# Interface edits in a minibinder against a MarR family regulator

The target was a DNA-binding transcriptional regulator of the MarR family, from Alphaproteobacteria.

Target sequence: MTDDRHIEDGIWLLCSNSAVRRASRQLGQLYEDAMGDTGLKGTQFSLLSQIARSGEPSLKNLAEAMVMDLSALGHTLKPLLRDGLVELVPDGSDRRVKRVRLTETGTAKQRELTARWQVAQDRFDRAFGKEKSEELRRTLAFISSPDFARSFGKGEAD

Starting binder sequence: SPPSPEEMPRLQAETRRLERRVARLDAQLARVQQQIADALLAIAQKGSTPARKQRLRELRAQRGDLQQQILETILADGAVQKRMAQ

Modelled complex:
């Protein structure tokens, strides 16, 4: 007879998803405290930063980089479009493809928030260790990768 | 140029229509996501068969189509709202 308490302890201790979610919640609170009132949700700042990094990404490529489905991307983009921080542009070679870029206002906002973010990141690196911080980001990048998603899904249809 | 007094009510009605369509599509997407979760559980419990594989592929295609429609409807609504703000 299996004790249900042992199963629940196993989930708490062994579930990688649960562990990452707890860490993400705490880091979100710590970075928010360090950055102050930014006027944007953390996901919105991340989206602006990814657009800045990519230049004028297609919406499909942006969704992939953010590990978002297209509906989630649409919902995240809507307030940024409304507030004039980003704008849609047609693709140079296929006008049915939509691309997105930062506006002048969006670029200024992203730069301001990057400066505030740097304070938080410096605090993280000091508390955690710079080398360990880099390794953590490499590990999380792998988990976020298409290769990992394929490995995780291996055997669903087999 | 700003929208005329006659144009503004039409734009307002259009954005309300598009927002209702997004809400309906979001609800449909939520149902399909539940069906995918159920299909995956069936595979885990009862094994992978050609029928179960096909059902999963069909549900994932349906999810992708809904996700695309939601994005397109949101972008259309954004264009209407931009026009209203001019």
């Amino acid at each position: 007879m299996t004790d249900d308490r042992h199963i629940e302890d196993g989930i708490w201790l062994l579930c990688s998803n649960s562990a990452v979610r707890r860490a993400s919640r705490q880091l979100g609170q710590l970075y928010e405290d360090a950055m102050g009132d930014t006027g944007l949700k953390g996901t919105q700042f991340s989206l602006l930063s990814q657009i800045a990094r990519s230049g004028e990404p297609s919406l499909k490529n942006l969704a992939e980089a953010m590990v978002m489905d297209l509906s989630a991307l649409g919902h995240t983009l809507k307030p940024l479009l409304r507030d004039g921080l980003v704008e849609l542009v047609p693709d140079g070679s296929d006008r049915r493809v939509k691309r997105v870029r930062l506006t002048e206002t969006g670029t200024a906002k992203q730069r301001e928030l990057t400066a505030r973010w740097q304070v938080a990141q410096d605090r993280f690196d000091r508390a955690f260790g710079k080398e360990k911080s880099e390794e953590l980001r490499r590990t999380l990048a792998f988990i976020s990768s298409p290769d990992f998603a394929r490995s995780f899904g291996k055997g669903e249809a087999d | 140029s700003p929208p005329s007094p006659e144009e503004m009510p039409r734009l307002q009605a259009e954005t309300r229509r598009l927002e209702r369509r997004v809400a309906r599509l979001d609800a449909q997407l939520a149902r399909v996501q539940q069906q995918i979760a159920d299909a995956l559980l069936a595979i885990a419990q009862k094994g992978s068969t050609p029928a179960r594989k096909q059902r999963l592929r069909e549900l994932r295609a349906q999810r992708g189509d809904l996700q695309q429609q939601i994005l397109e409807t949101i972008l259309a609504d954004g264009a209407v709202q931009k026009r209203m703000a001019q």

All structures and binding outcomes described here were computed, not measured.

## p.Ser48Arg and p.Gln67Arg

The first variant changed the binder's Ser48, a loop residue that grazed the target's tail (Glu156 to Asp158), and Gln67 in helix 2, which hydrogen-bonded to target Asp69 and lay against Asp69 and Ser71. Predicted binding was essentially unchanged, and the starting design remained the running best. Arg67 formed a salt bridge with Asp69, while binder Leu40, Lys53 and Arg60 lost contacts with the tail. The gain and the losses may have offset each other.

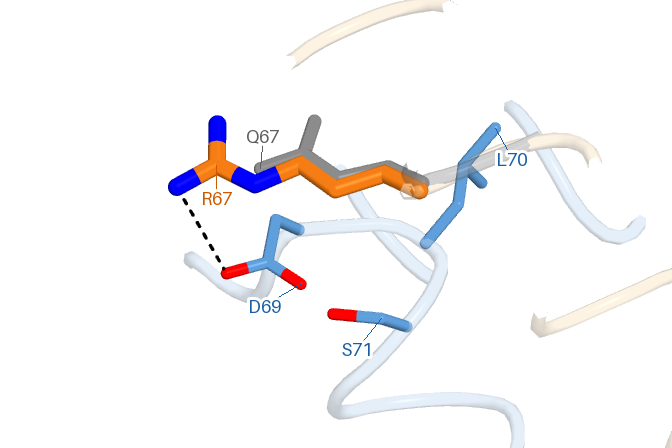
The p.Gln67Arg edit, with the old side chain in gray, the new one in orange and target Asp69, Leu70 and Ser71 in blue. In every panel, a dashed line is a polar contact in that particular model; only those that persist from model to model count as bonds in the text.

## p.Gln67His

Binder Gln67, the hydrogen-bond partner of target Asp69, was next replaced by histidine alone. The modelled interface neither improved nor deteriorated, and the edit was not kept. His67 stayed against Asp69 but hydrogen-bonded to target Ser71, suggesting that one polar contact could substitute for another here.

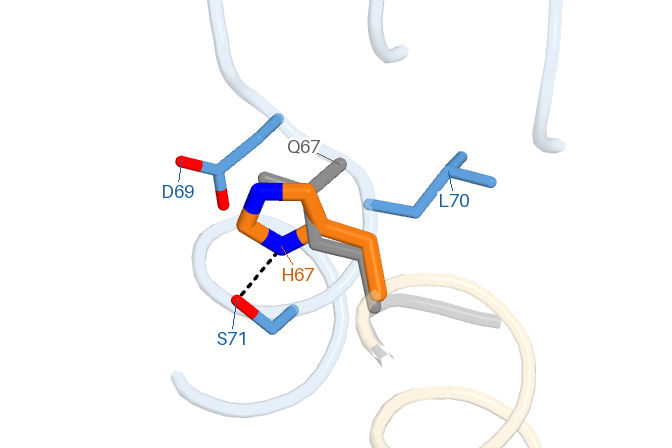
The p.Gln67His edit beside target Asp69, Leu70 and Ser71.

## p.Arg60Tyr and p.Gln67Arg

This variant combined arginine at binder position 67, facing target Asp69 and Ser71, with tyrosine in place of Arg60, which had formed a salt bridge with target Glu156. It was a poorer predicted binder and was dropped. No reliable binding arrangement emerged. Arg67 had been tolerated earlier, which cast suspicion on Tyr60 or the combination, although the first variant had lost the same salt bridge at no net cost.

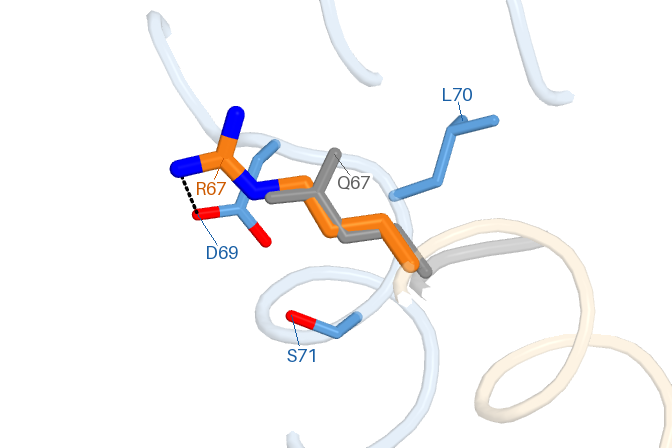
The p.Gln67Arg edit in this variant, with target Asp69, Leu70 and Ser71.

## p.Glu72Asp

Glu72, in binder helix 2, had no stable contact with the target. Shortening it to aspartate was predicted to strengthen binding, and the variant became the running best. Asp72 also lacked a stable partner in this model, while binder Leu40 left target Glu156 and binder Gln67 lost its hydrogen bond to target Asp69. The contacts did not explain the gain.

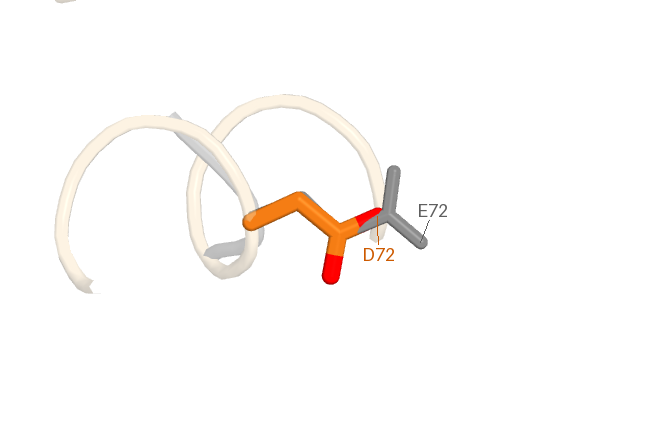
The p.Glu72Asp edit, with no target residue near enough to be drawn.

## p.Leu71Trp

Binder Leu71, in helix 2, rested against the hydrophobic target residues Leu59 and Leu70. With tryptophan in its place, the modelled interface deteriorated sharply, so leucine was retained. The variant could not be placed on the target with confidence, probably because the indole ring was too bulky for a site that accommodated leucine.

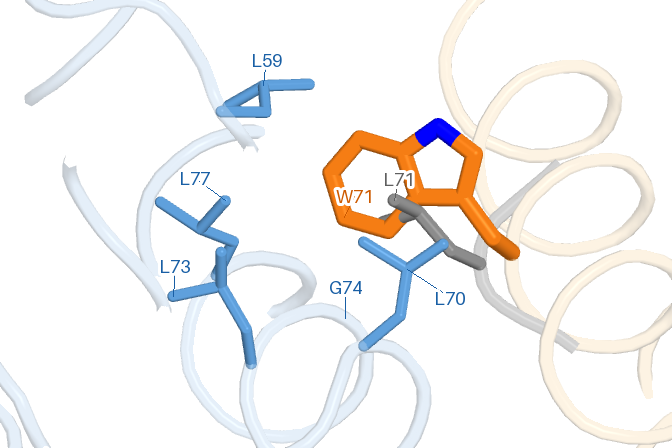
The p.Leu71Trp edit among target Leu59, Leu70, Leu73, Gly74 and Leu77.

## p.Leu40His and p.Lys53His

Histidines replaced binder Leu40 in helix 1, which had no stable target contact in the running best, and Lys53 in helix 2, which brushed target Ala157 and Asp158. The variant was a comparable predicted binder and was not adopted. Neither histidine engaged the target steadily, and the binder sat in a different pose, so the result said little about either side chain individually.

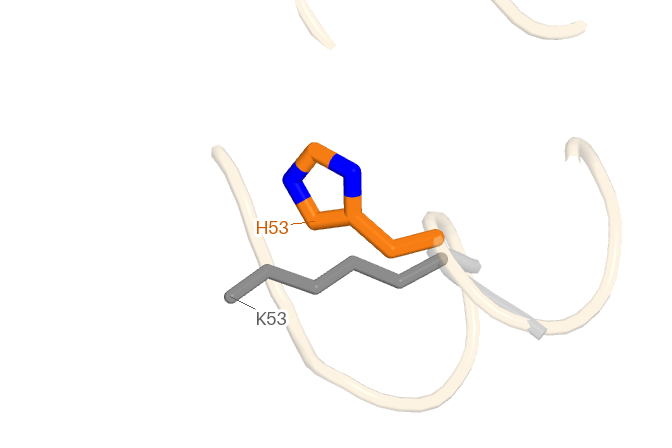
The p.Lys53His edit, with the old binder superimposed on the new pose and no target residue close enough to show.

## p.Ile70Val

Ile70, in binder helix 2, lay against target Ser71. Trimming it to valine had little effect on predicted binding, and the running best stood. Val70 preserved the contact, and binder Leu40 returned to target Glu156. The extra carbon of isoleucine appeared dispensable.

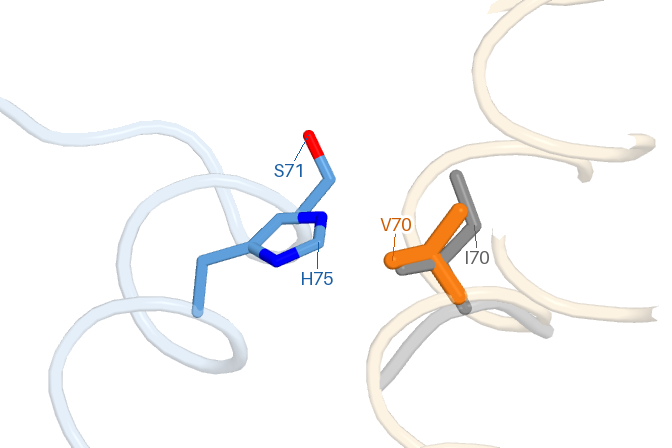
The p.Ile70Val edit near target Ser71 and His75.

## p.Leu75Met

Binder Leu75, which contacted target Leu59, Leu88 and Lys98 from helix 2, was changed to methionine. Predicted binding held level, and leucine stayed. Met75 gave up Lys98 and lay among target Leu59, Leu77, Leu81 and Leu88. This leucine-rich patch seemed to accept either hydrophobic side chain, with no advantage from the longer reach of methionine.

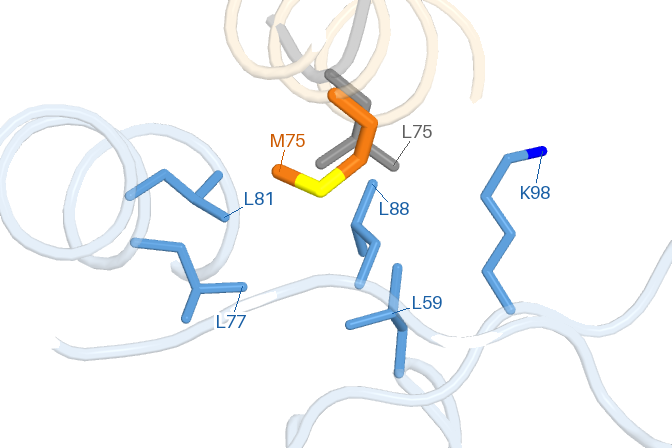
The p.Leu75Met edit with target Leu59, Leu77, Leu81, Leu88 and Lys98.

## p.Gln67Leu and p.Ile74Gly

These helix 2 edits replaced binder Gln67, which touched target Asp69 and Ser71, and binder Ile74, which covered target Gly74, His75 and Lys78. Together they were predicted to weaken binding severely and were discarded. The model gave no dependable pose. Glycine probably removed central packing and destabilized the helix, while leucine offered a nonpolar group to a polar site, but the effects were not separated.

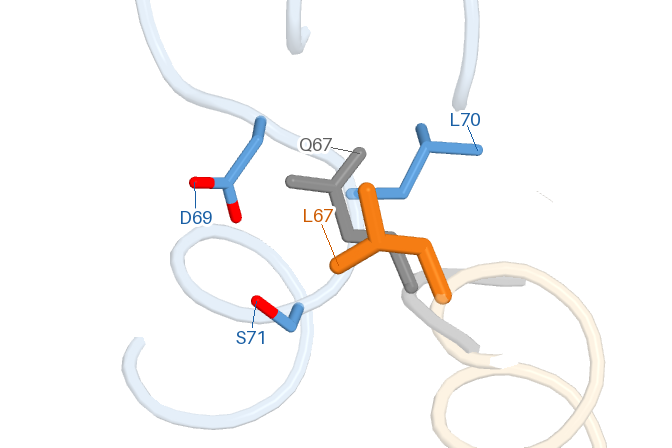
The p.Gln67Leu edit, with the variant superimposed on the earlier design's pose beside target Asp69, Leu70 and Ser71.

## p.Gln68Leu

Gln68, in binder helix 2, made only glancing contact with target Leu70. Substituting leucine produced a poorer predicted binder, and glutamine was kept. Leu68 touched Leu70 just as lightly, so the edit may have left a hydrophobic group exposed at the rim without adding useful packing.

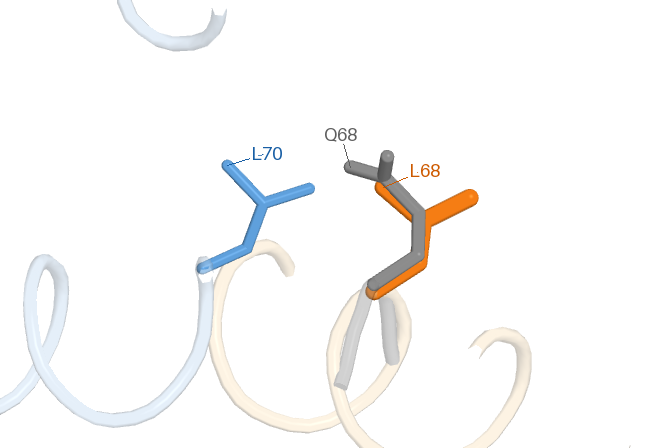
The p.Gln68Leu edit next to target Leu70.

## p.Gln33Arg and p.Ile74Leu

This variant altered binder Gln33, a helix 1 residue without a stable partner, and binder Ile74, which lay over target Gly74, His75 and Lys78. The modelled interface improved, and both edits joined Asp72 in the running best. Arg33 formed a salt bridge with target Asp69, and Leu74 kept the contacts of isoleucine. Binder Leu40, Leu75 and Asp77 gained packing against target Glu156, Leu77 and Lys78, respectively, although binder Asp26 lost its hydrogen bond to target His75. The new charge pair, a better seating of helix 2, or both could have been responsible.

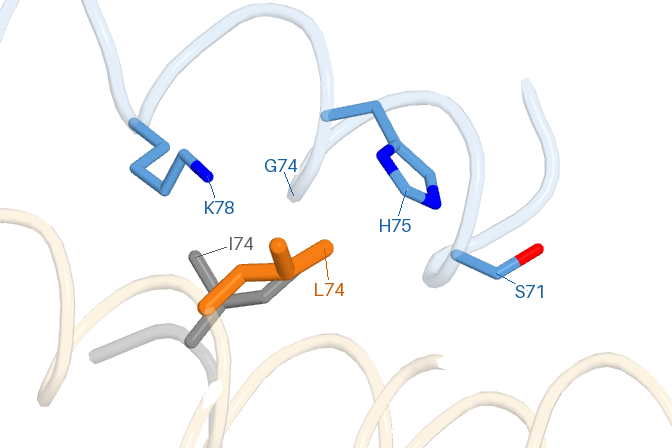
The p.Ile74Leu edit against target Ser71, Gly74, His75 and Lys78.

## p.Arg57Thr

Threonine replaced binder Arg57, a helix 2 residue with no persistent target contact. The edit was predicted to leave binding about the same and was not carried forward. Thr57 found no partner either, consistent with a position that contributed little to the interface.

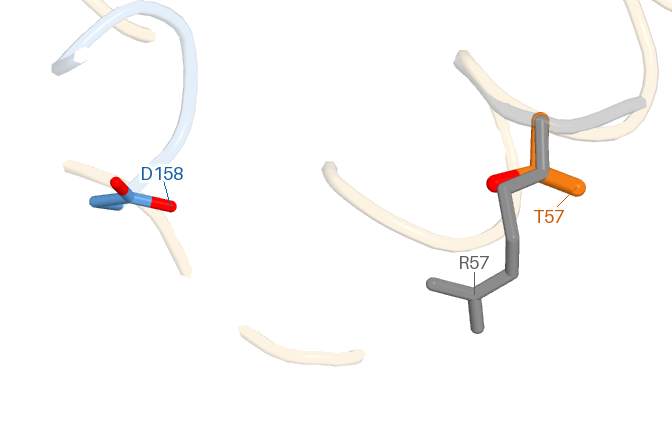
The p.Arg57Thr edit near target Asp158.

## p.Ile43Val and p.Leu74Ile

Binder Ile43 in helix 1, which skimmed target Ala157, became valine, and binder Leu74, over target Gly74, His75 and Lys78, reverted to isoleucine. The result was a poorer predicted binder, and neither edit was kept. Val43 made no stable contact, while Ile74 retained the same neighbors. Binder Asp26 regained its bond to His75, but binder Leu75 and Asp77 lost their recent packing, and a salt bridge that binder Asp72 had by then formed with target Lys98 disappeared. This pattern suggested that leucine seated the helix better than β-branched isoleucine, though Val43 may also have contributed.

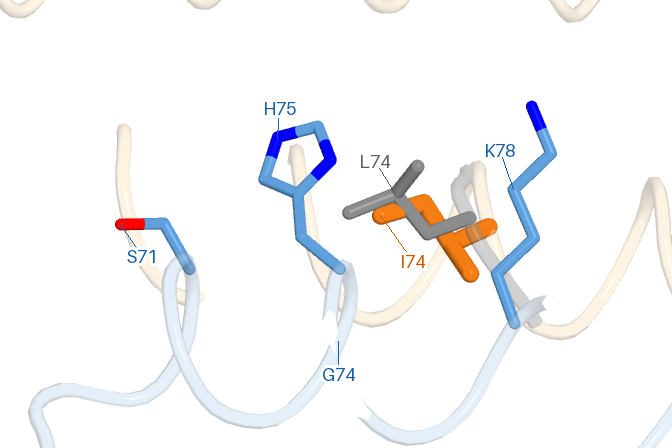
The p.Leu74Ile edit against target Ser71, Gly74, His75 and Lys78.

## p.Lys82His

Binder Lys82, near the end of helix 2, leaned on target Arg82. Histidine there made a better predicted binder, which became the running best. His82 maintained the packing and added a hydrogen bond to the Arg82 backbone, while binder Leu75 gained contact with target Leu81. The new bond probably helped, as might the removal of a positive charge next to arginine.

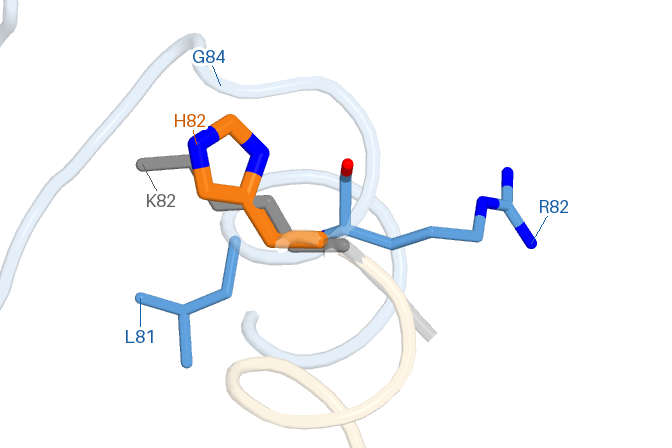
The p.Lys82His edit with target Leu81, Arg82 and Gly84.

## p.Ile70Ser and p.Gly78Glu

In helix 2, serine replaced binder Ile70, which rested on target Ser71, and glutamate replaced binder Gly78, which scarcely reached target Lys78, Leu81 and Arg82. The modelled interface deteriorated greatly, and the variant was rejected. Ser70 nevertheless hydrogen-bonded to Ser71, and Glu78 lay against Leu81 and Arg82, bonding to the latter's backbone. Elsewhere, binder Gln67, Asp72 and Leu75 lost contacts with target Ser71, Lys98 and Leu77, respectively. Burying polar groups or crowding the space at position 78 may have cost more than the new bonds returned, but neither edit was tested alone.

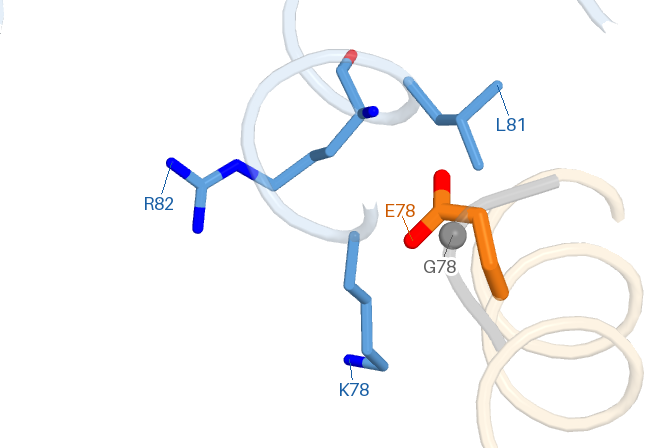
The p.Gly78Glu edit beside target Lys78, Leu81 and Arg82.

## The design with p.Gln33Arg, p.Glu72Asp, p.Ile74Leu and p.Lys82His

The best design overall carried these four edits. It was a far better predicted binder than the starting design, and its interface was modelled with confidence.

Final binder sequence: SPPSPEEMPRLQAETRRLERRVARLDAQLARVRQQIADALLAIAQKGSTPARKQRLRELRAQRGDLQQQILDTLLADGAVQHRMAQ

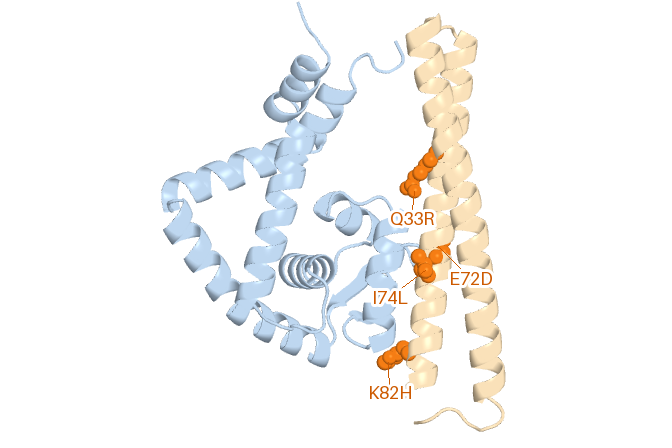
The final complex, with the target in pale blue, the binder in pale orange and the side chains that differ from the start as orange spheres.

## What the predictions favored

The predictions favored medium-sized hydrophobic side chains along binder helix 2: Leu71 against target Leu59 and Leu70, Leu74 over target Gly74, His75 and Lys78, leucine or methionine at position 75 on the leucine-rich patch, and isoleucine or valine at position 70 against target Ser71.

Around this core, the best model paired binder Arg33, Arg60, Asp72 and Asp77 with the oppositely charged target residues Asp69, Glu156, Lys98 and Lys78, respectively. Binder Asp26 hydrogen-bonded to target His75, and histidine was preferred to lysine at binder position 82, beside target Arg82. Binder position 67 accepted several polar side chains, and contacts with the target's tail came and went with no consistent effect.

The predictions argued against a bulky aromatic at binder position 71 and leucine at position 68. Less certainly, because they were tested in pairs, they also disfavored Tyr60 with Arg67, Leu67 with Gly74, Val43 with Ile74, and Ser70 with Glu78 in the binder. Overall, they favored adding polar contacts at the edges while preserving the fit of the hydrophobic core.